# Minibinder design against a Sphingomonas response regulator receiver domain-containing protein

Target sequence: MADTAAFILLVEDDPDISAITTIALHLDPGFTVTSMRTATDALQHLRLCPRPDLILVDNNLPDMEGVSLVNAIAALLEEPPPIAFITAAHRAADRQRFEAAGAAGVIAKPFDPIGLAAEVRALLSRAGAVHADRSTR

Starting binder sequence: SNLSPAEKMARRIRILEKMARFLALLIWPNKEDAQAEYDEIERDVEEAGDEVAAENFELVKGAYARLKRKFKRRRAARGEN

Predicted starting complex, target first:
Amino acid sequence: MADTAAFILLVEDDPDISAITTIALHLDPGFTVTSMRTATDALQHLRLCPRPDLILVDNNLPDMEGVSLVNAIAALLEEPPPIAFITAAHRAADRQRFEAAGAAGVIAKPFDPIGLAAEVRALLSRAGAVHADRSTR
Amino acid sequence: SNLSPAEKMARRIRILEKMARFLALLIWPNKEDAQAEYDEIERDVEEAGDEVAAENFELVKGAYARLKRKFKRRRAARGEN
């Protein structure tokens, strides 16, 4: 469960936020993290490489809004992985926008770096449970 | 070292936790001086000889250098040079 291998694609343009997020995720030894600094690079990665188990996206990317990236991924992949936002934007209206785009979760910045990996592992479990429930119907 | 795989993993996790806390102090709430914490982590990484810790410490080195430059730029922008 906690040590199950999972490949996480992180899309974050701030290299310092990317660094702390990556290190925080590596507190779970089953996580492998690949990071991209732009939505364009993330889309190219998804075209060329195996599908990650989760995509973590900052909504404020230099080349497009993170919600737009979620829509682009859905257009690119037949079965997109769960996508969650890591964002300072956590008002009710912002959460509604992210949920309407199909976000599997929203992680507020600043986050507790010690607890992030467990939060992401729980998010993966919830997304898998929801998906499996639909499949059995 | 004669540590078991479980003991090596526990040491790795402790070092990664120190790295994550160190970066959190610099990023939020923008603590500008954490050289002692950096030096402690560096010693821990060298002593452990753990490949995963060493790879993650390269991220810490890069972040620390960038954050120090950011602090210098922020002071300049506020006219505090």
């Amino acid at each position: 469960m906690a040590d199950t291998a999972a490949f996480i694609l992180l899309v974050e343009d701030d290299p310092d936020i990317s660094a702390i997020t990556t290190i925080a995720l590596h507190l779970d030894p089953g996580f492998t993290v690949t990071s991209m600094r732009t939505a364009t690079d993330a889309l190219q990665h998804l075209r060329l490489c195996p599908r990650p188990d989760l995509i973590l996206v900052d909504n404020n990317l230099p080349d497009m809004e993170g919600v737009s990236l979620v829509n682009a991924i859905a257009a690119l992949l037949e079965e997109p992985p769960p996508i969650a936002f890591i964002t300072a934007a956590h008002r009710a209206a912002d959460r509604q926008r992210f949920e309407a785009a199909g976000a599997a979760g929203v992680i507020a910045k600043p986050f507790d770096p010690i607890g992030l990996a467990a939060e992401v592992r729980a998010l993966l479990s919830r997304a898998g449970a929801v998906h499996a429930d639909r499949s059995t119907r | 070292s004669n540590l078991s795989p479980a003991e090596k993993m526990a040491r790795r996790i402790r070092i990664l936790e120190k790295m994550a806390r160190f970066l959190a102090l610099l990023i939020w709430p923008n603590k500008e001086d954490a050289q002692a914490e950096y030096d402690e982590i560096e010693r821990d990484v060298e002593e452990a000889g753990d490949e995963v810790a060493a790879e993650n410490f390269e991220l810490v080195k890069g972040a620390y250098a960038r954050l120090k430059r950011k602090f210098k730029r922020r002071r300049a922008a506020r006219g505090e040079n």

All structures and binding outcomes here were predicted computationally, and none was measured in an experiment.

## Trial 1: M19L/N56R

M19L/N56R came out far behind the starting design in the prediction. Binder L19, in helix 1, lay against target I23 as methionine had. In helix 3, R56 kept asparagine's contact with target I23 and its hydrogen bond to target H26, but no longer packed against that histidine. Binder L59 also lost touch with target T22 and I23. The longer arginine may have pushed helix 3 away, though neither replacement was tested alone.

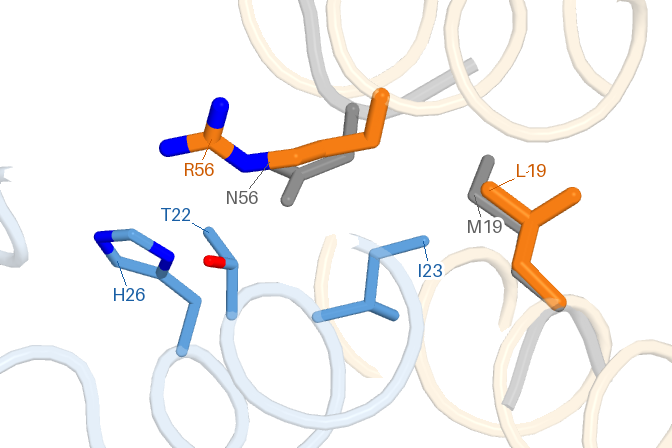
Binder replacements N56R and M19L near target T22, I23 and H26, with old side chains in gray, new ones in orange and target residues in blue. Throughout, dashed lines are the polar contacts of just the one model drawn; a bond that most other predictions lack is treated as absent in the text.

## Trial 2: I27L/R66I

I27L/R66I was predicted to weaken binding sharply. Binder I27, in helix 1, had rested on target D16 and I20, while R66, in helix 3, had touched target P15 and formed a salt bridge with D16. The variant could not be placed reliably on the target. Isoleucine cannot supply that salt bridge, and leucine branches differently from isoleucine, so either change could have contributed.

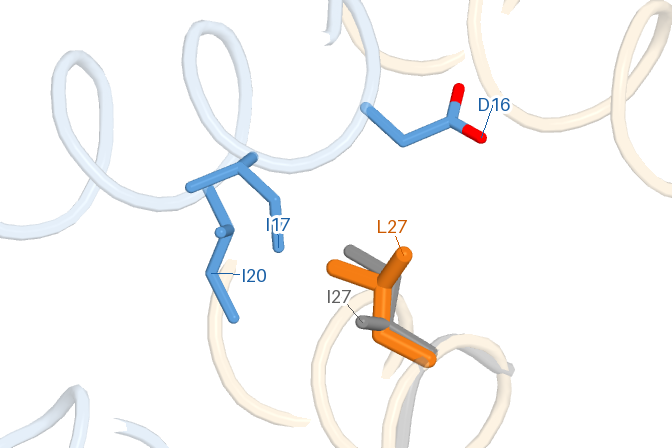
Binder I27L with target D16, I17 and I20.

## Trial 3: A20M

With A20M, predicted binding was greatly reduced. The binder's small helix 1 alanine had sat against target P113, and with methionine there was no dependable model of the complex. Although methionine suits hydrophobic surfaces, there was probably too little room for it where this helix approached the target.

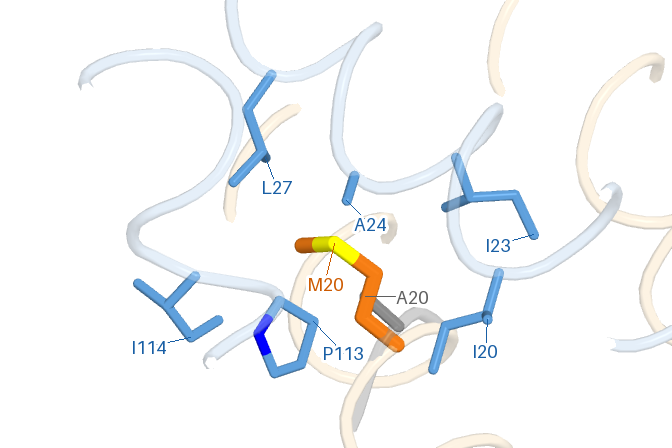
Binder A20M among target I20, I23, A24, L27, P113 and I114.

## Trial 4: R66L

R66L was expected to hurt binding. Leucine preserved the binder's contact with target P15 but gave up the salt bridge to target D16, suggesting that the charge pair mattered beyond simple packing. The setback was smaller than in trial 2, where position 66 had also lost its charge.

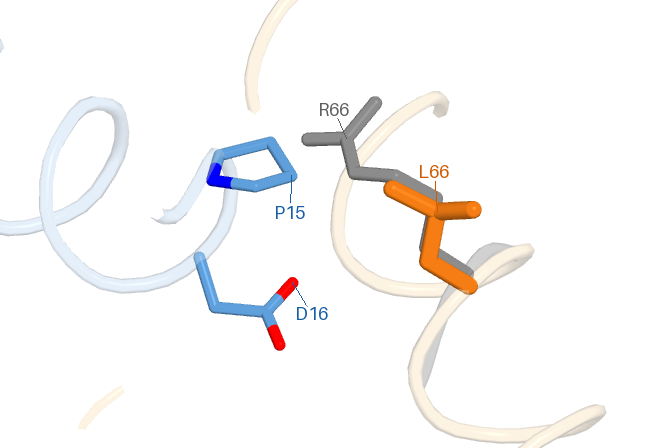
Binder R66L beside target P15 and D16.

## Trial 5: A63K

A63K was predicted to be very harmful. Binder A63, in helix 3, had only grazed target D16 and A19. Lysine pressed against D16 and formed a salt bridge with it, while binder L67 lost its own contact with that aspartate. The likely cost was fitting a long side chain into a narrow gap, which the new charge pair did not repay.

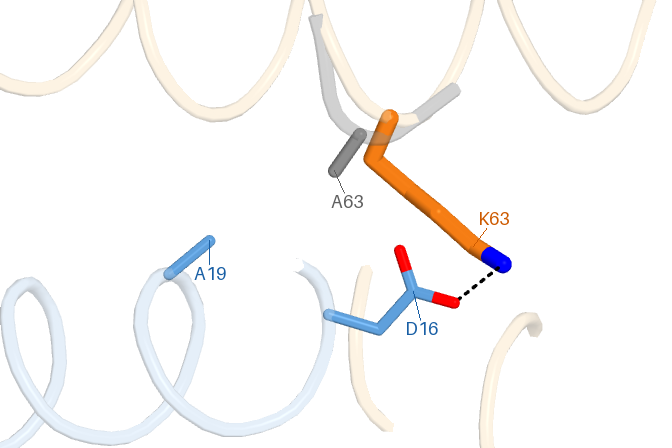
Binder A63K beside target D16 and A19.

## Trial 6: L16I/K70V

L16I/K70V came out ahead in the prediction and became the incumbent, the design on which the next trials were built. In helix 1, binder I16 kept leucine's hydrophobic contacts with target I23 and L27 but dropped the one with H26. Binder M19 stopped packing on target I23, and binder A20 eased off target P113. Position 70, in helix 3, had no lasting target contact as lysine or valine. These contacts did not explain the gain, and neither replacement could be credited alone.

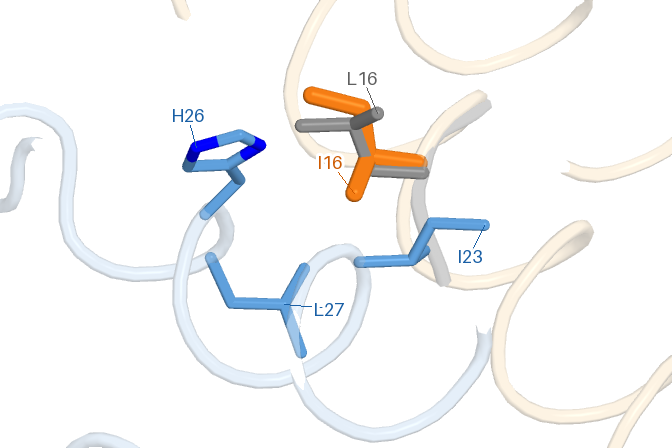
Binder L16I with target I23, H26 and L27.

## Trial 7: R11Q

R11Q left predicted binding essentially unchanged and was not kept. Neither arginine nor glutamine at this helix 1 position of the binder engaged the target consistently, so the positive charge appeared dispensable.

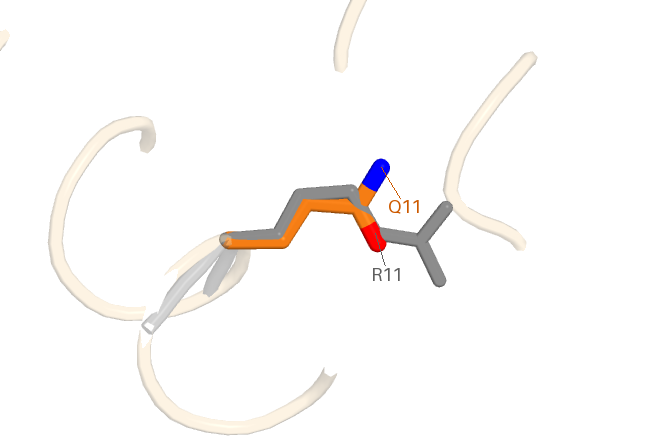
Binder R11Q, with no target residue close enough to be drawn.

## Trial 8: I27V/L67M

The prediction put I27V/L67M far behind the incumbent. Binder I27 had packed against target D16 and I20, whereas the shorter valine only brushed D16 and I17. In helix 3, M67 retained leucine's contact with target D16, and elsewhere binder M19 regained target I23. Lost hydrophobic cover over target I20 was a plausible cause, although an effect of M67 could not be excluded.

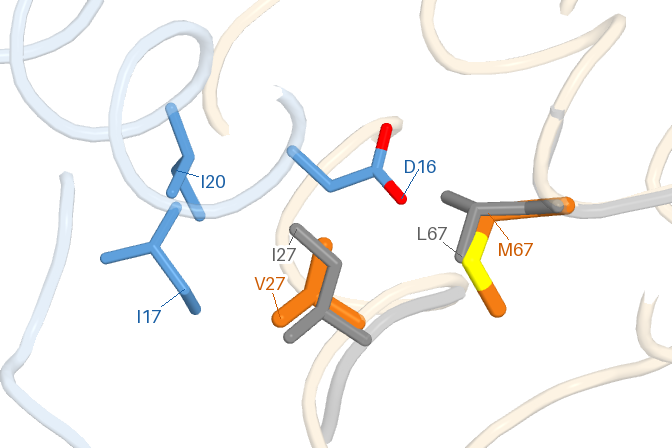
Binder I27V and L67M with target D16, I17 and I20.

## Trial 9: A65P

A65P was expected to hurt binding badly. Neither residue made a stable contact with the target, so the effect was probably structural. Proline lacks the backbone NH that a helix uses for hydrogen bonding, and it may have distorted helix 3 just before binder R66 and L67, both of which met target D16.

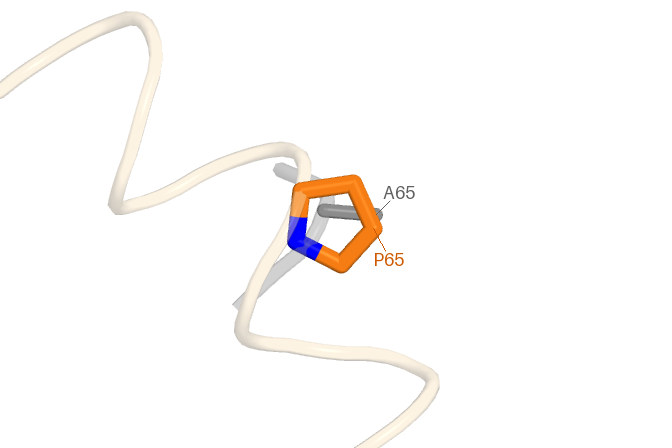
Binder A65P, with no target residue near enough to be shown.

## Trial 10: E17G

E17G was predicted to be harmless but no better, and the incumbent stayed. Binder E17, in helix 1, had leaned on target I114, while glycine only skimmed target L27 and I114. A charged glutamate is an imperfect partner for these hydrophobic residues, which may be why removing it mattered so little.

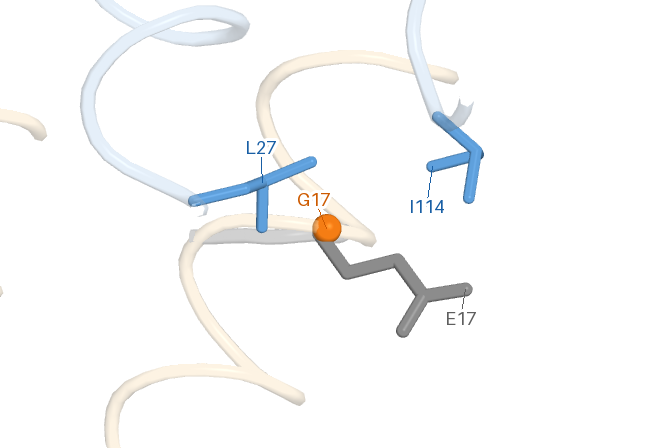
Binder E17G near target L27 and I114.

## Trial 11: R21Y/L23F

Predicted binding fell steeply with R21Y/L23F, both in helix 1. Binder R21 had lain against target I114, which tyrosine hardly reached. F23 kept leucine's contacts with target A19 and I20 and added I23, while binder I27 picked up target I17. The extra hydrophobic contacts thus brought no net benefit. The larger ring at 23 may have shifted the helix, or the loosened contact at 21 may have been costly.

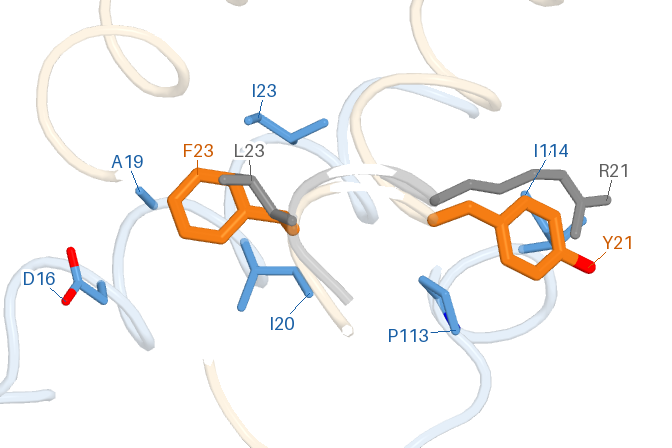
Binder L23F and R21Y with target D16, A19, I20, I23, P113 and I114.

## Trial 12: L23R/W28D

L23R/W28D was predicted to weaken binding severely. In helix 1, binder L23 had covered target A19 and I20, and W28 had spanned target I17 and I20 together with loop residues P110 and F111. The variant had no trustworthy bound arrangement. Both replacements put charges against a nonpolar patch, where shedding water is costly, and aspartate also removed tryptophan's broad ring. Their separate effects were unknown.

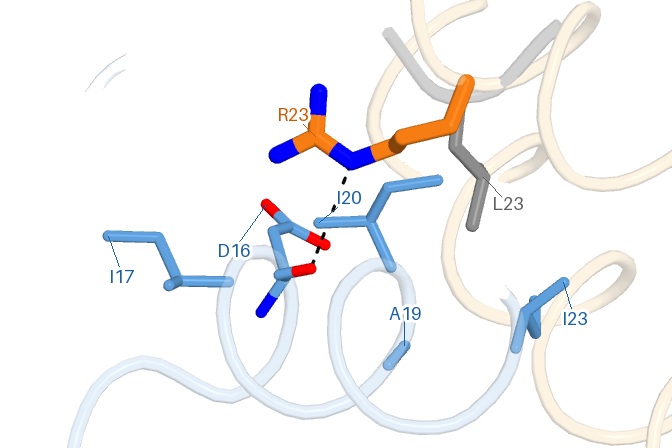
Binder L23R with target D16, I17, A19, I20 and I23.

## Trial 13: N30G

With N30G, predicted binding was greatly improved, and this variant became the incumbent. Binder position 30 lay in the loop after helix 1 and had no persistent target contact before or after, so contacts did not account for the result. Glycine can adopt backbone angles that strain other residues, and it may have eased the turn just beyond binder I27 and W28.

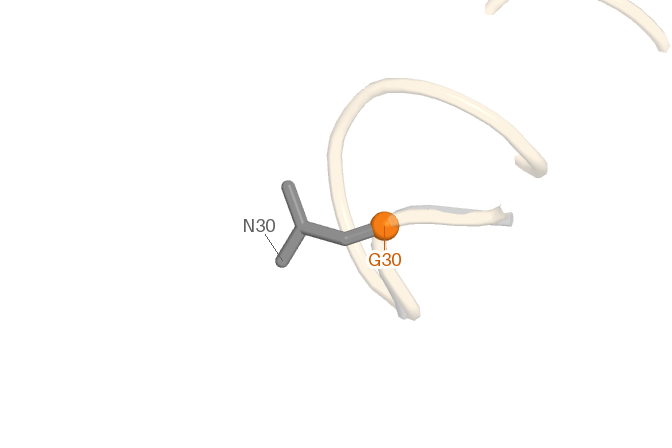
Binder N30G, with no target residue within drawing range.

## Trial 14: A63W

A63W came out far behind the new incumbent in the prediction. Where alanine had scarcely touched target D16 and A19, tryptophan packed on both and hydrogen-bonded to D16. Its surroundings rearranged: binder L23 traded target A19 for I23, binder L59 gained target A19, and binder V60 gained target I23. Binder I16 lost target I23, and binder R66 lost target P15. As with lysine, a large residue here seemed to disrupt the existing fit despite making contacts of its own.

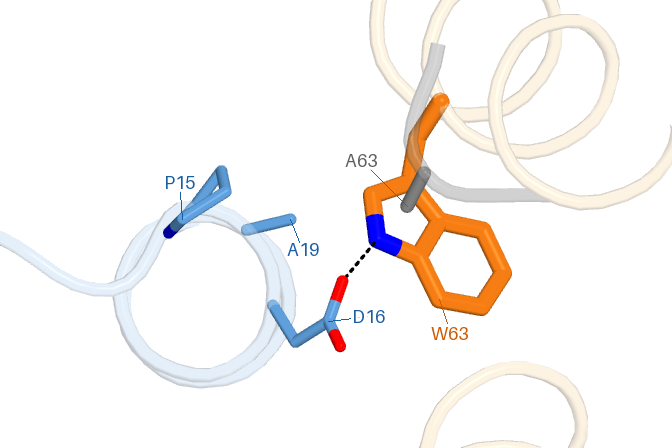
Binder A63W with target P15, D16 and A19.

## Trial 15: L23G

Predicted binding was about the same with L23G, which was not carried forward. Binder L23 had packed on target A19 and I20, whereas glycine just grazed I20. Binder I27 gained target I17, and binder W28 exchanged target I20 for K109. These adjustments may have compensated for the missing side chain. The result suggested that trials 11 and 12 had suffered from the incoming residues or the accompanying replacements, more than from losing leucine.

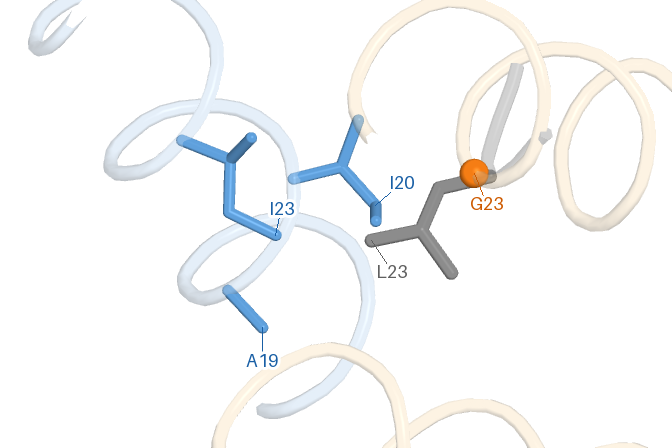
Binder L23G near target A19, I20 and I23.

## Trial 16: I16R/A20R

I16R/A20R was predicted to be highly harmful. Binder I16 had rested on target I23 and L27, and binder A20 had lightly touched target I20, I23, A24, P113 and I114. No convincing complex emerged for the variant. Long, charged arginines probably suited this close hydrophobic surface poorly. That agreed with the crowding inferred for A20M, though the contribution of I16R was not isolated.

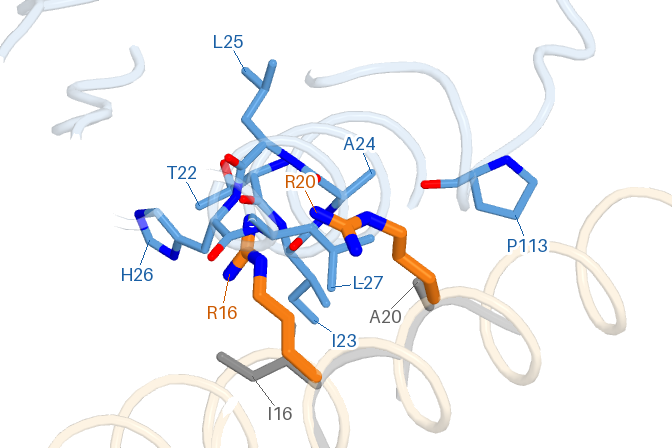
Binder A20R and I16R, laid onto the earlier design's pose, with target T22, I23, A24, L25, H26, L27 and P113.

## Trial 17: A63S

A63S made no appreciable difference to predicted binding, and the incumbent was retained. Serine replaced the binder alanine's faint contacts with target D16 and A19 with a hydrogen bond to D16. Set beside lysine and tryptophan, this suggested that small size mattered more at position 63 than a polar interaction with the aspartate.

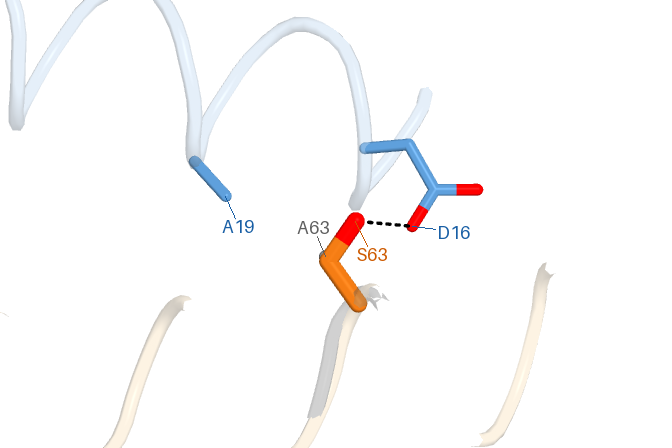
Binder A63S next to target D16 and A19.

## Final design and what the predictions favored

The best design carried L16I/N30G/K70V. It came out far ahead of the start in the prediction, and its interface was modelled with confidence.

Final binder sequence: SNLSPAEKMARRIRIIEKMARFLALLIWPGKEDAQAEYDEIERDVEEAGDEVAAENFELVKGAYARLKRVFKRRRAARGEN

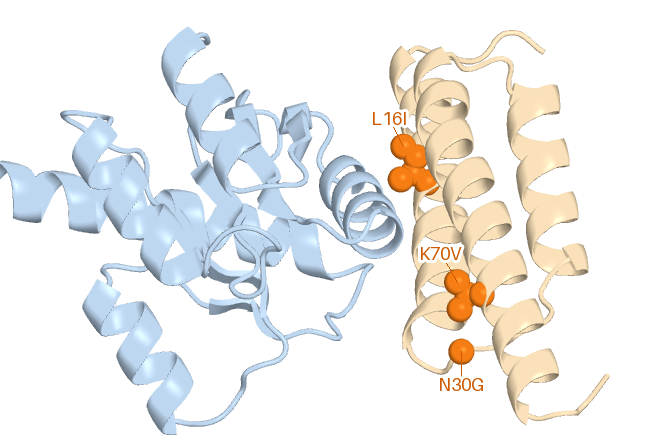
The whole final complex, with the target in pale blue, the binder in pale orange and side chains that differ from the start as orange spheres.

The predictions favored a largely hydrophobic helix 1 face. Binder M9 met target P29, binder I13 and I16 covered target L27, and I16 also reached target I23. Binder R21 lay on target I114 and binder A24 on target P113. At the helix's end, binder I27 packed on target D16 and I20, and binder W28 on target I17, I20, P110 and F111. Every variant altering I27 or W28 fell far behind, though always with a second replacement. Binder positions 17 and 23 each tolerated glycine.

On helix 3, the favored arrangement paired binder R66 with target D16, with binder L67 packed alongside. Binder N56 hydrogen-bonded to target H26, and binder L59 covered target T22 and I23. Small residues were preferred at close approaches: alanine at binder position 20, and alanine or serine at 63. Glycine at binder loop position 30 gave the clearest predicted gain, without a steady target contact.

The predictions argued against long or bulky residues at binder positions 20 and 63, loss of the charge at 66, proline within helix 3 and, less directly, new charges facing the hydrophobic patch. Added contacts alone were a poor guide to predicted binding.